# Substitutions in a minibinder against the Mycobacteriaceae terminase small subunit

The target was the terminase small subunit from Mycobacteriaceae.

Target sequence: MSTTQRGRPPTTETRIRRQYQDLLEEIGGGRIDYSPDELDMIETAVRLGQRIELLGKALAAESGKEKPDPAVLVRVSAEMRASEKEAAMTAGRVRRGLEKTMAVADKPLTAVRVAGHNGGRR

Starting binder sequence: QSAFYFASPELQIALAVIEEMLLKEGGFSKETKEILKEIMVDYASFINPEKRKELEALYNEYLKTGSIESLRKFFKLRREIFEAASQ

Predicted structure:
């Protein structure tokens, strides 16, 4: 609900959650779900995206001034870079987790995450 | 993903403003210029790792001597890296 009332573009939270839902469908084909650790990583990714958005607004505002402050430009740019890098690494970790889950899920009998409670982590 | 390697639009605009300020006015402290080196070199070097040493050498020459020619070469090489990577 909250994301659509701001016009056409979704909120950063909604966009990122959609990206992770799309990733789950891409890798899992509807057969698996995210683990608790992966859900935590997704929450981290949402917070990073929101931080990137705030930093981007601050950077755009400073860049648009007639006399931008060099220290502000550089410090905000550095924080934005670090956040973008961390978000990319988080996405990679989540993807690798899904790939591991699918390797287990290809076993005929215990394929799904809930059904995989039989201890087939090997 | 590609966003990290090409920097977000806001960051690209800010780096263009920084380029103009460095070439025309200055006002950056030595510490700020060192931090800026890391940002500008890192994004371009991820795209083309073989150019990292050349980028660093040009920017370091600017840091040591104030050479505007070296700084212009730095930004030119950086732009070429991004242009070659964009499809």

All structures and outcomes described here were computed by a structure prediction model rather than measured, and real binding may differ.

## V17E/T32L

In the starting binder, Val17 on helix 1 grazed target Ser63, Pro68 and Leu73, while Thr32 on helix 2 rested against target Val74. Predicted binding was greatly diminished by V17E/T32L, and the starting design remained the current lead. No reliable complex emerged, although placing a charge near nonpolar target residues was a plausible cost.

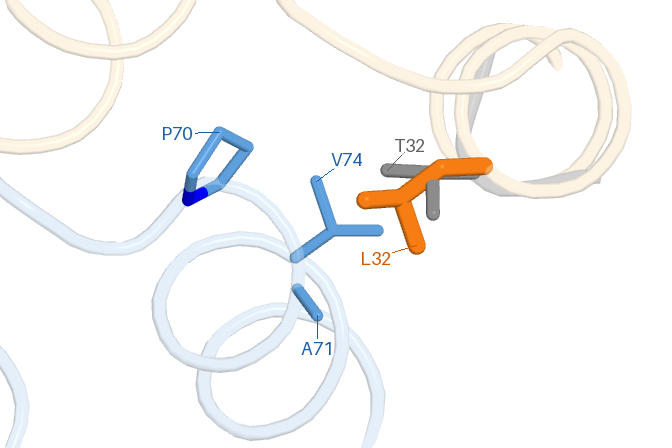
T32L, overlaid on the lead's pose near target Pro70, Ala71 and Val74, with the old side chain gray, the new one orange and target residues blue. Only one of the repeated predictions is pictured each time, with dashes for its possible hydrogen bonds; the text counts only contacts that most of the models share.

## T32W/I39M

Binder Thr32 met target Val74, and binder Ile39 lay against target Ser77, Ala78 and Arg81. When T32W/I39M was introduced, predicted affinity fell. The variant could not be placed with confidence, perhaps because tryptophan or the longer methionine crowded the target helix.

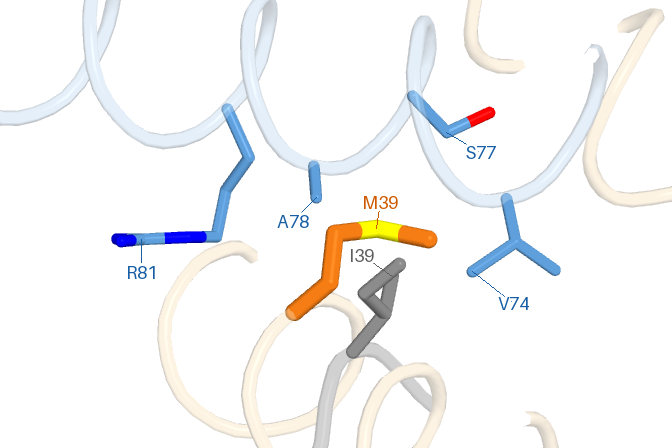
I39M beside target Val74, Ser77, Ala78 and Arg81.

## A3Y/D42L

Ala3, in a binder loop, had no stable target contact, whereas binder Asp42 formed a salt bridge with target Arg81. The modelled effect of A3Y/D42L was highly unfavorable for binding. The pose became uncertain. Leucine cannot form a salt bridge, which offered a likely explanation, though the tyrosine may also have contributed.

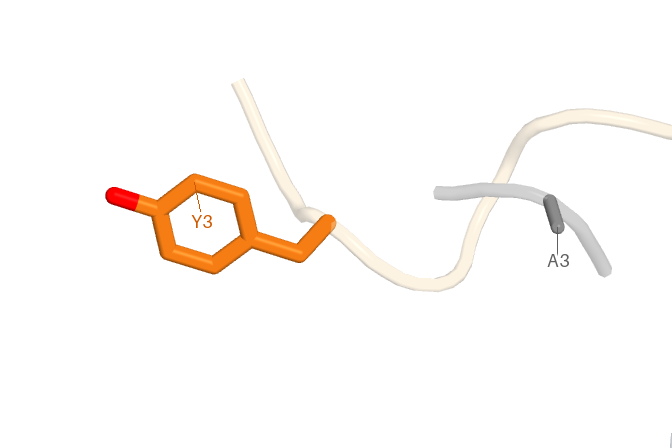
A3Y, overlaid on the lead's pose, with no target residue near enough to draw.

## A14I/E38M

Ala14 on binder helix 1 sat against target Leu59, and Glu38 on binder helix 2 only brushed target Arg81. A14I/E38M was predicted to reduce binding sharply. No dependable arrangement was found, possibly because branched isoleucine did not fit where alanine had allowed a close approach.

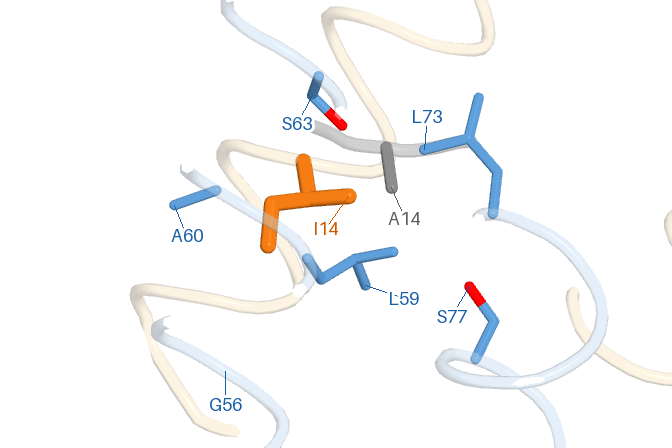
A14I among target Gly56, Leu59, Ala60, Ser63, Leu73 and Ser77.

## M21L/I39Y

Binder Met21 covered target Pro70 and Leu73, while binder Ile39 contacted target Ser77, Ala78 and Arg81. With M21L/I39Y, computed affinity worsened. The binding mode was unresolved; tyrosine may have been too bulky, or leucine may have lacked methionine's reach.

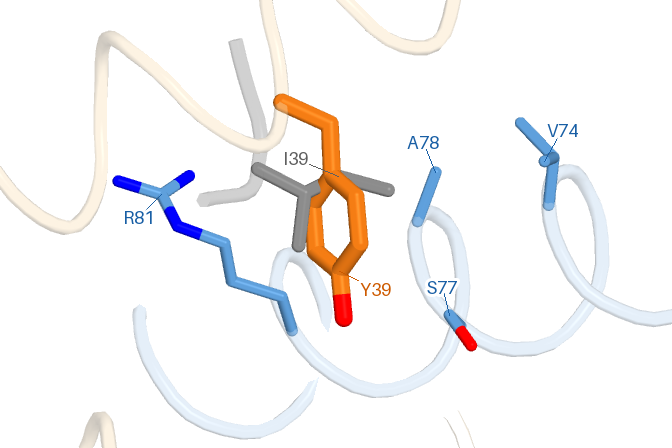
I39Y beside target Val74, Ser77, Ala78 and Arg81.

## F28N/I35N

Phe28, in the loop between binder helices 1 and 2, touched target Pro70 and Val74, and binder Ile35 also met that valine. Expected binding was much diminished by F28N/I35N. The model gave no trustworthy pose, consistent with two small amides being poor cover for a hydrophobic patch.

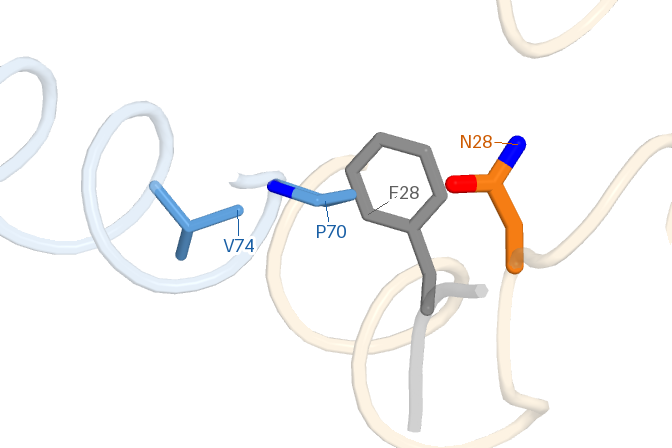
F28N near target Pro70 and Val74.

## S8E/L11F

Binder Ser8, just before helix 1, hydrogen-bonded to target Glu84, and binder Leu11 lay against target Leu59 and Ser77. On introduction of S8E/L11F, predicted affinity fell steeply. The complex was poorly defined. The new glutamate may have repelled target Glu84, and the phenyl ring may have been too large for its site.

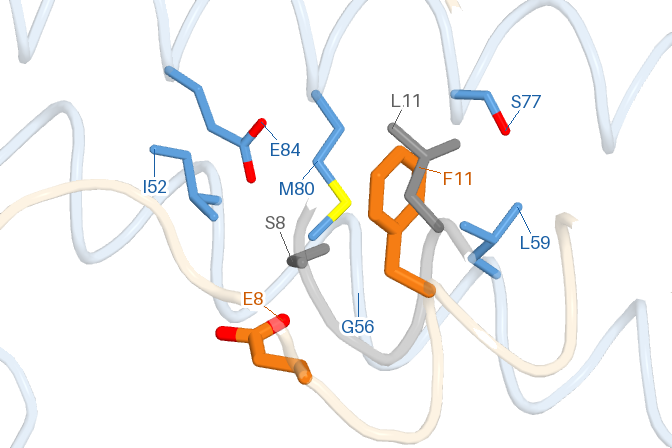
S8E/L11F with target Leu59, Ser77, Met80 and Glu84 among the neighbours.

## I18L/I39V

Ile18 on binder helix 1 touched target Leu73, and Ile39 on binder helix 2 met target Ser77, Ala78 and Arg81. The predicted effect of I18L/I39V was favorable for binding, and this variant became the current lead.

Binder Leu18 reached target Pro70 and Val74 as well as Leu73, while the smaller Val39 kept its predecessor's partners. Elsewhere, binder Asp42 gained a salt bridge to target Lys85, and binder Phe28 lost contact with target Val74. Shifting one branch point and removing a methyl group may together have let the helices seat better.

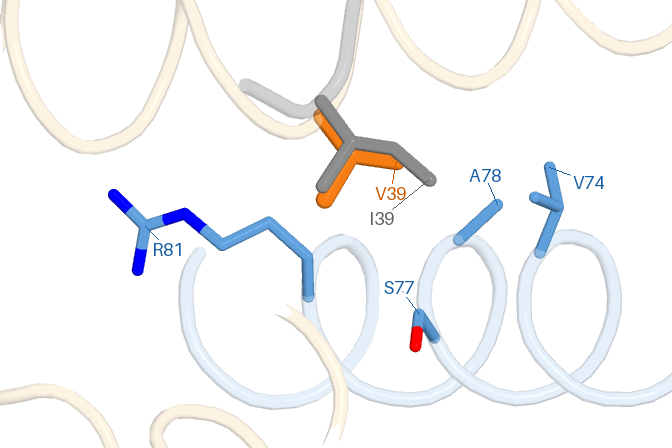
I39V beside target Val74, Ser77, Ala78 and Arg81.

## L18H/V39N

Binder Leu18 now spanned target Pro70, Leu73 and Val74, with binder Val39 against target Ser77, Ala78 and Arg81. Modelled affinity worsened greatly with L18H/V39N. No credible pose remained, probably because polar groups are costly to bury without hydrogen-bonding partners.

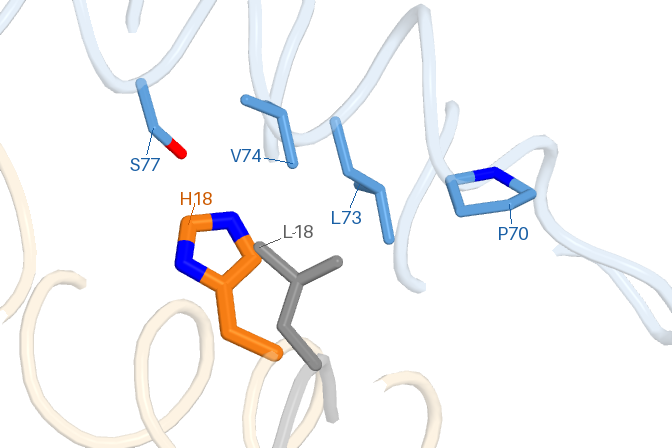
L18H, overlaid on the lead's pose near target Pro70, Leu73, Val74 and Ser77.

## V17I/F46E

Binder Val17 only skimmed target Pro68 and Leu73, and Phe46 on binder helix 2 made no consistent contact. Predicted binding was enhanced by V17I/F46E, and both substitutions were carried into the current lead.

Binder Ile17 settled against target Ser63 and Leu73, while binder Glu46 formed a salt bridge with target Arg81. The extra carbon probably filled a small gap, and the carboxylate complemented a positive charge, but their contributions could not be separated.

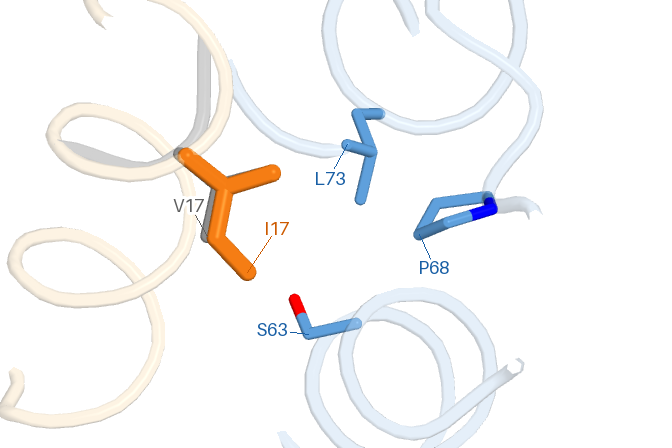
V17I near target Ser63, Pro68 and Leu73.

## F4Q/L11Q

Binder Phe4, a loop residue that originally touched target Lys85, had no stable contact by this stage; binder Leu11 still met target Leu59 and Ser77. Computed binding was enhanced by F4Q/L11Q, which became the current lead.

Binder Gln11 retained both contacts and added hydrogen bonds to the backbone and side chain of target Ser77, whereas binder Gln4 remained unengaged. An amide with polar partners at position 11 was therefore the likelier source of the gain, although neither substitution was examined alone.

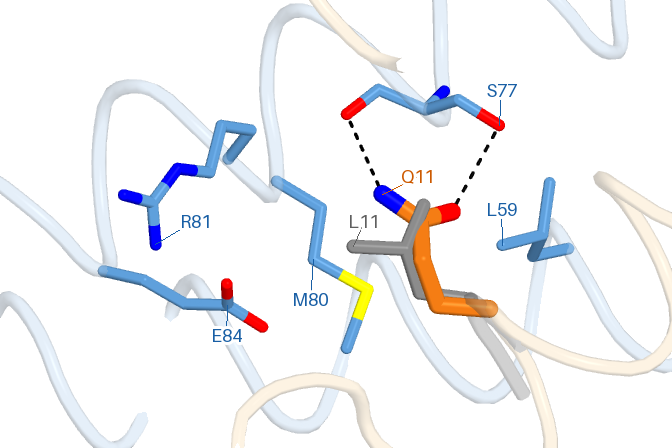
L11Q among target Leu59, Ser77, Met80, Arg81 and Glu84.

## S8R/E10D

In the current lead, Ser8 lightly touched target Met80, and Glu10 lay over target Gly56. When S8R/E10D was introduced, expected affinity fell. Binder Arg8 reached target Ile52 and Met80, and binder Asp10 kept the glycine contact, so the contacts did not explain the decline. Aspartate's weaker helix propensity was one possible cause.

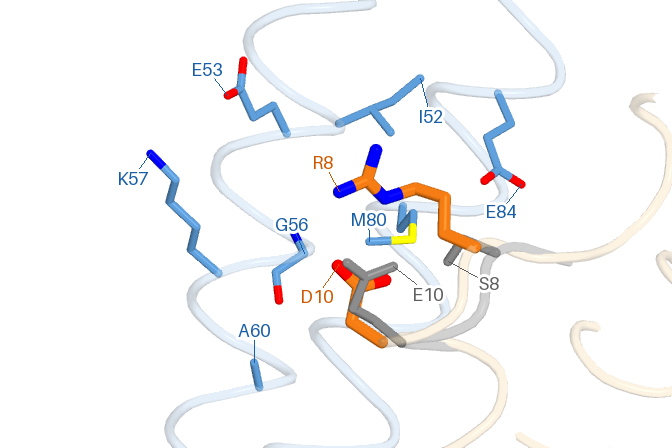
S8R/E10D with nearby target residues including Ile52, Gly56, Met80 and Glu84.

## F6Q/L18W

Binder loop residue Phe6 grazed target Arg81 and Glu84, while binder Leu18 occupied the target patch of Pro70, Leu73 and Val74. The computed effect of F6Q/L18W was strongly unfavorable for binding. The binder could not be reliably positioned, perhaps because the indole exceeded the space available to leucine.

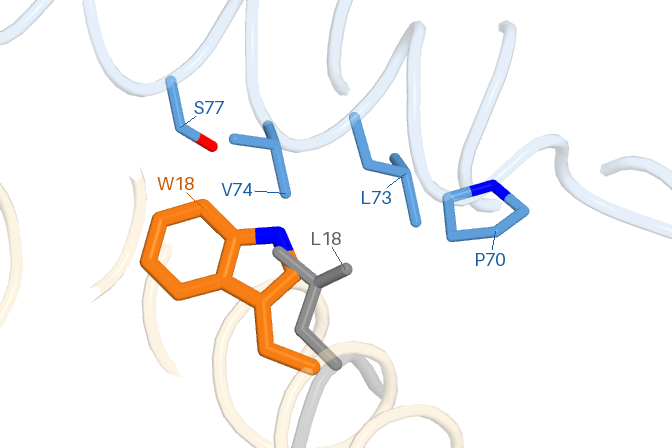
L18W, overlaid on the lead's pose near target Pro70, Leu73, Val74 and Ser77.

## L18F/E46D

Binder Leu18 contacted target Pro70, Leu73 and Val74, and binder Glu46 paired with target Arg81. L18F/E46D was predicted to reduce binding. Binder Phe18 exchanged target Pro70 for Ser77, binder Asp46 kept the salt bridge, and binder Glu10 gained contacts with target Leu59 and Ala60. The ring may have shifted the helix, or the shorter acid may have paired less well.

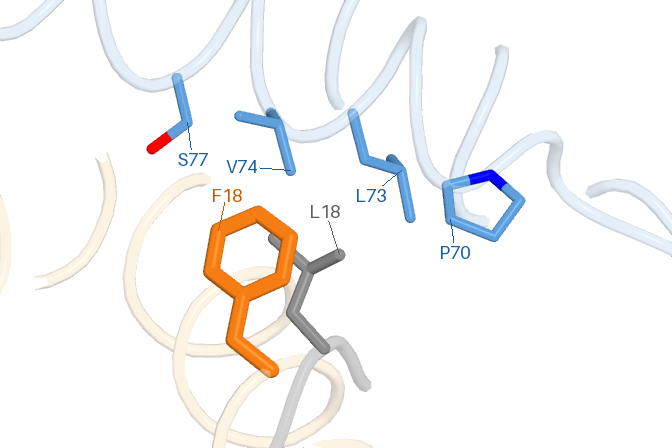
L18F beside target Pro70, Leu73, Val74 and Ser77.

## A14M/L18E

Binder Ala14 faced target Leu59, and one turn along, Leu18 faced target Pro70, Leu73 and Val74. With A14M/L18E, predicted affinity worsened markedly. No convincing complex formed. Burying a carboxylate in a hydrophobic patch was probably costly, and methionine, like isoleucine earlier, may have overfilled position 14.

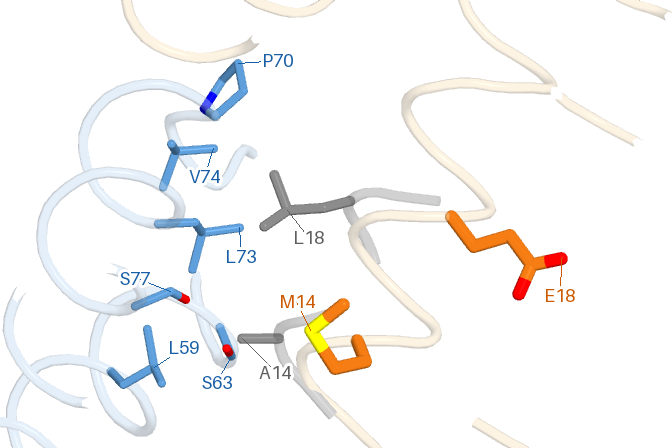
A14M/L18E, overlaid on the lead's pose near target Leu59, Pro70, Leu73 and Val74.

## I17W/V39I

Binder Ile17 rested on target Ser63 and Leu73, and binder Val39 now touched only target Ser77 and Ala78. Modelled binding was diminished by I17W/V39I.

Binder Trp17 added a contact with target Pro68 and a hydrogen bond to the backbone of target Ser63. Binder Ile39 kept valine's partners, but binder Asp42 no longer packed against target Lys85. Added bulk may thus have gained local contacts at the expense of the overall fit.

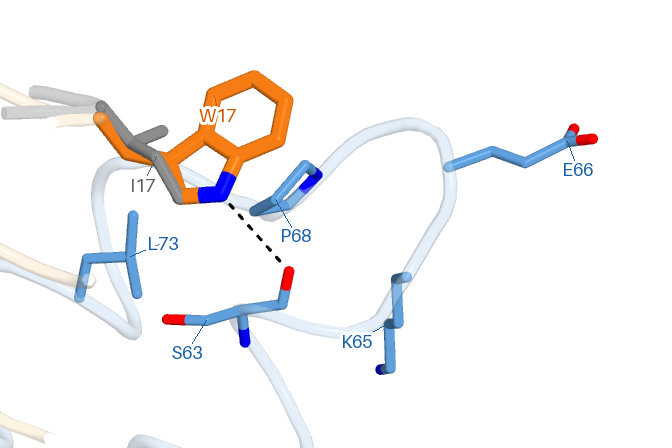
I17W among target Ser63, Lys65, Glu66, Pro68 and Leu73.

## V39L/D42T

Binder Val39 met target Ser77 and Ala78, while binder Asp42 formed salt bridges with target Arg81 and Lys85. Once V39L/D42T was introduced, computed affinity fell sharply.

Binder Leu39 touched only target Ser77, and binder Thr42 had no lasting contact. Binder Gln11 lost its packing and side-chain hydrogen bond with target Ser77, and binder Tyr43 lost its hydrogen bond to target Glu84, although binder Glu10 gained contact with target Leu59. Losing the charge pairs while enlarging position 39 apparently disturbed the wider polar network.

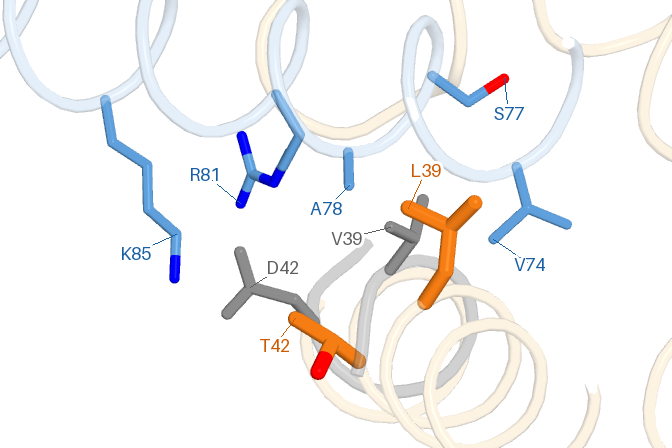
V39L/D42T beside target Val74, Ser77, Ala78, Arg81 and Lys85.

## E10L/I35T

Binder Glu10 lay over target Gly56, and binder Ile35 against target Val74. The expected effect of E10L/I35T was unfavorable for binding. Both contacts persisted and binder Leu10 also reached target Ala60, but binder Gln11 lost its hydrogen bond to the target Ser77 side chain. That loss, or threonine's poorer cover of the valine, may have outweighed the added contact.

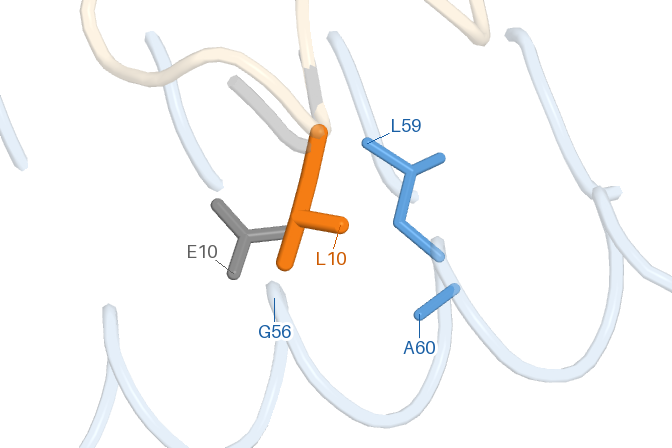
E10L near target Gly56, Leu59 and Ala60.

## I17D/L23K

On binder helix 1, Ile17 contacted target Ser63 and Leu73, whereas Leu23 had no regular target partner. Predicted affinity worsened severely with I17D/L23K. The pose was undetermined, as with the earlier glutamate at position 17, suggesting that an acid was poorly tolerated beside target Leu73, although both variants carried a second substitution.

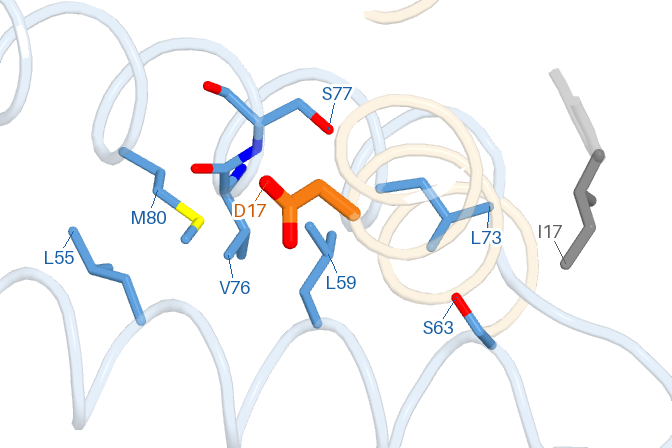
I17D, overlaid on the lead's pose, with target residues including Leu59, Ser63 and Leu73.

## The final design and the target's preferences

The best design combined I18L/I39V, V17I/F46E and F4Q/L11Q. It had a confidently modelled interface and was predicted to bind far better than the starting binder.

Final sequence: QSAQYFASPEQQIALAILEEMLLKEGGFSKETKEILKEVMVDYASEINPEKRKELEALYNEYLKTGSIESLRKFFKLRREIFEAASQ

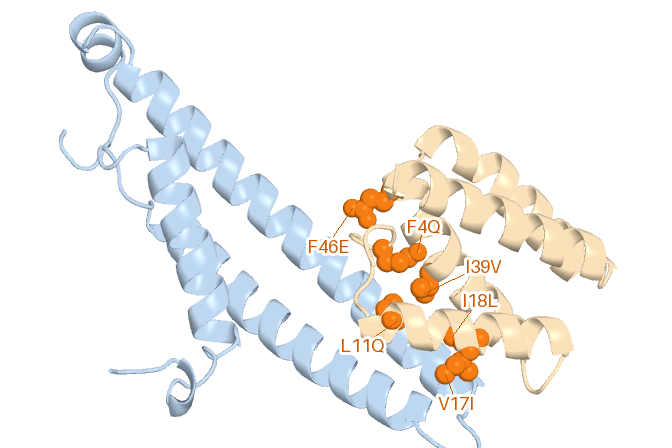
The final complex, with the target pale blue, the binder pale orange and side chains that differ from the start as orange spheres.

Because substitutions came in pairs, preferences at single positions remained inferences. Over target Pro70, Leu73 and Val74, the predictions favored medium-sized aliphatic side chains, namely binder Ile17 and Leu18, supported by Met21, Phe28, Thr32, Ile35 and Leu36. Compact residues were preferred where binder Ala14 faced target Leu59 and binder Val39 faced target Ser77 and Ala78.

Polar groups were favored where they had partners: binder Gln11 with target Ser77, binder Tyr43 with target Glu84, binder Asp42 with target Arg81 and Lys85, and binder Glu46 with target Arg81. In the binder, the predictions argued against acids or aromatic rings at positions 17 and 18, larger residues at 14 and 39, polar replacements at 18, 28, 35 and 39, and removal of the charge at 42.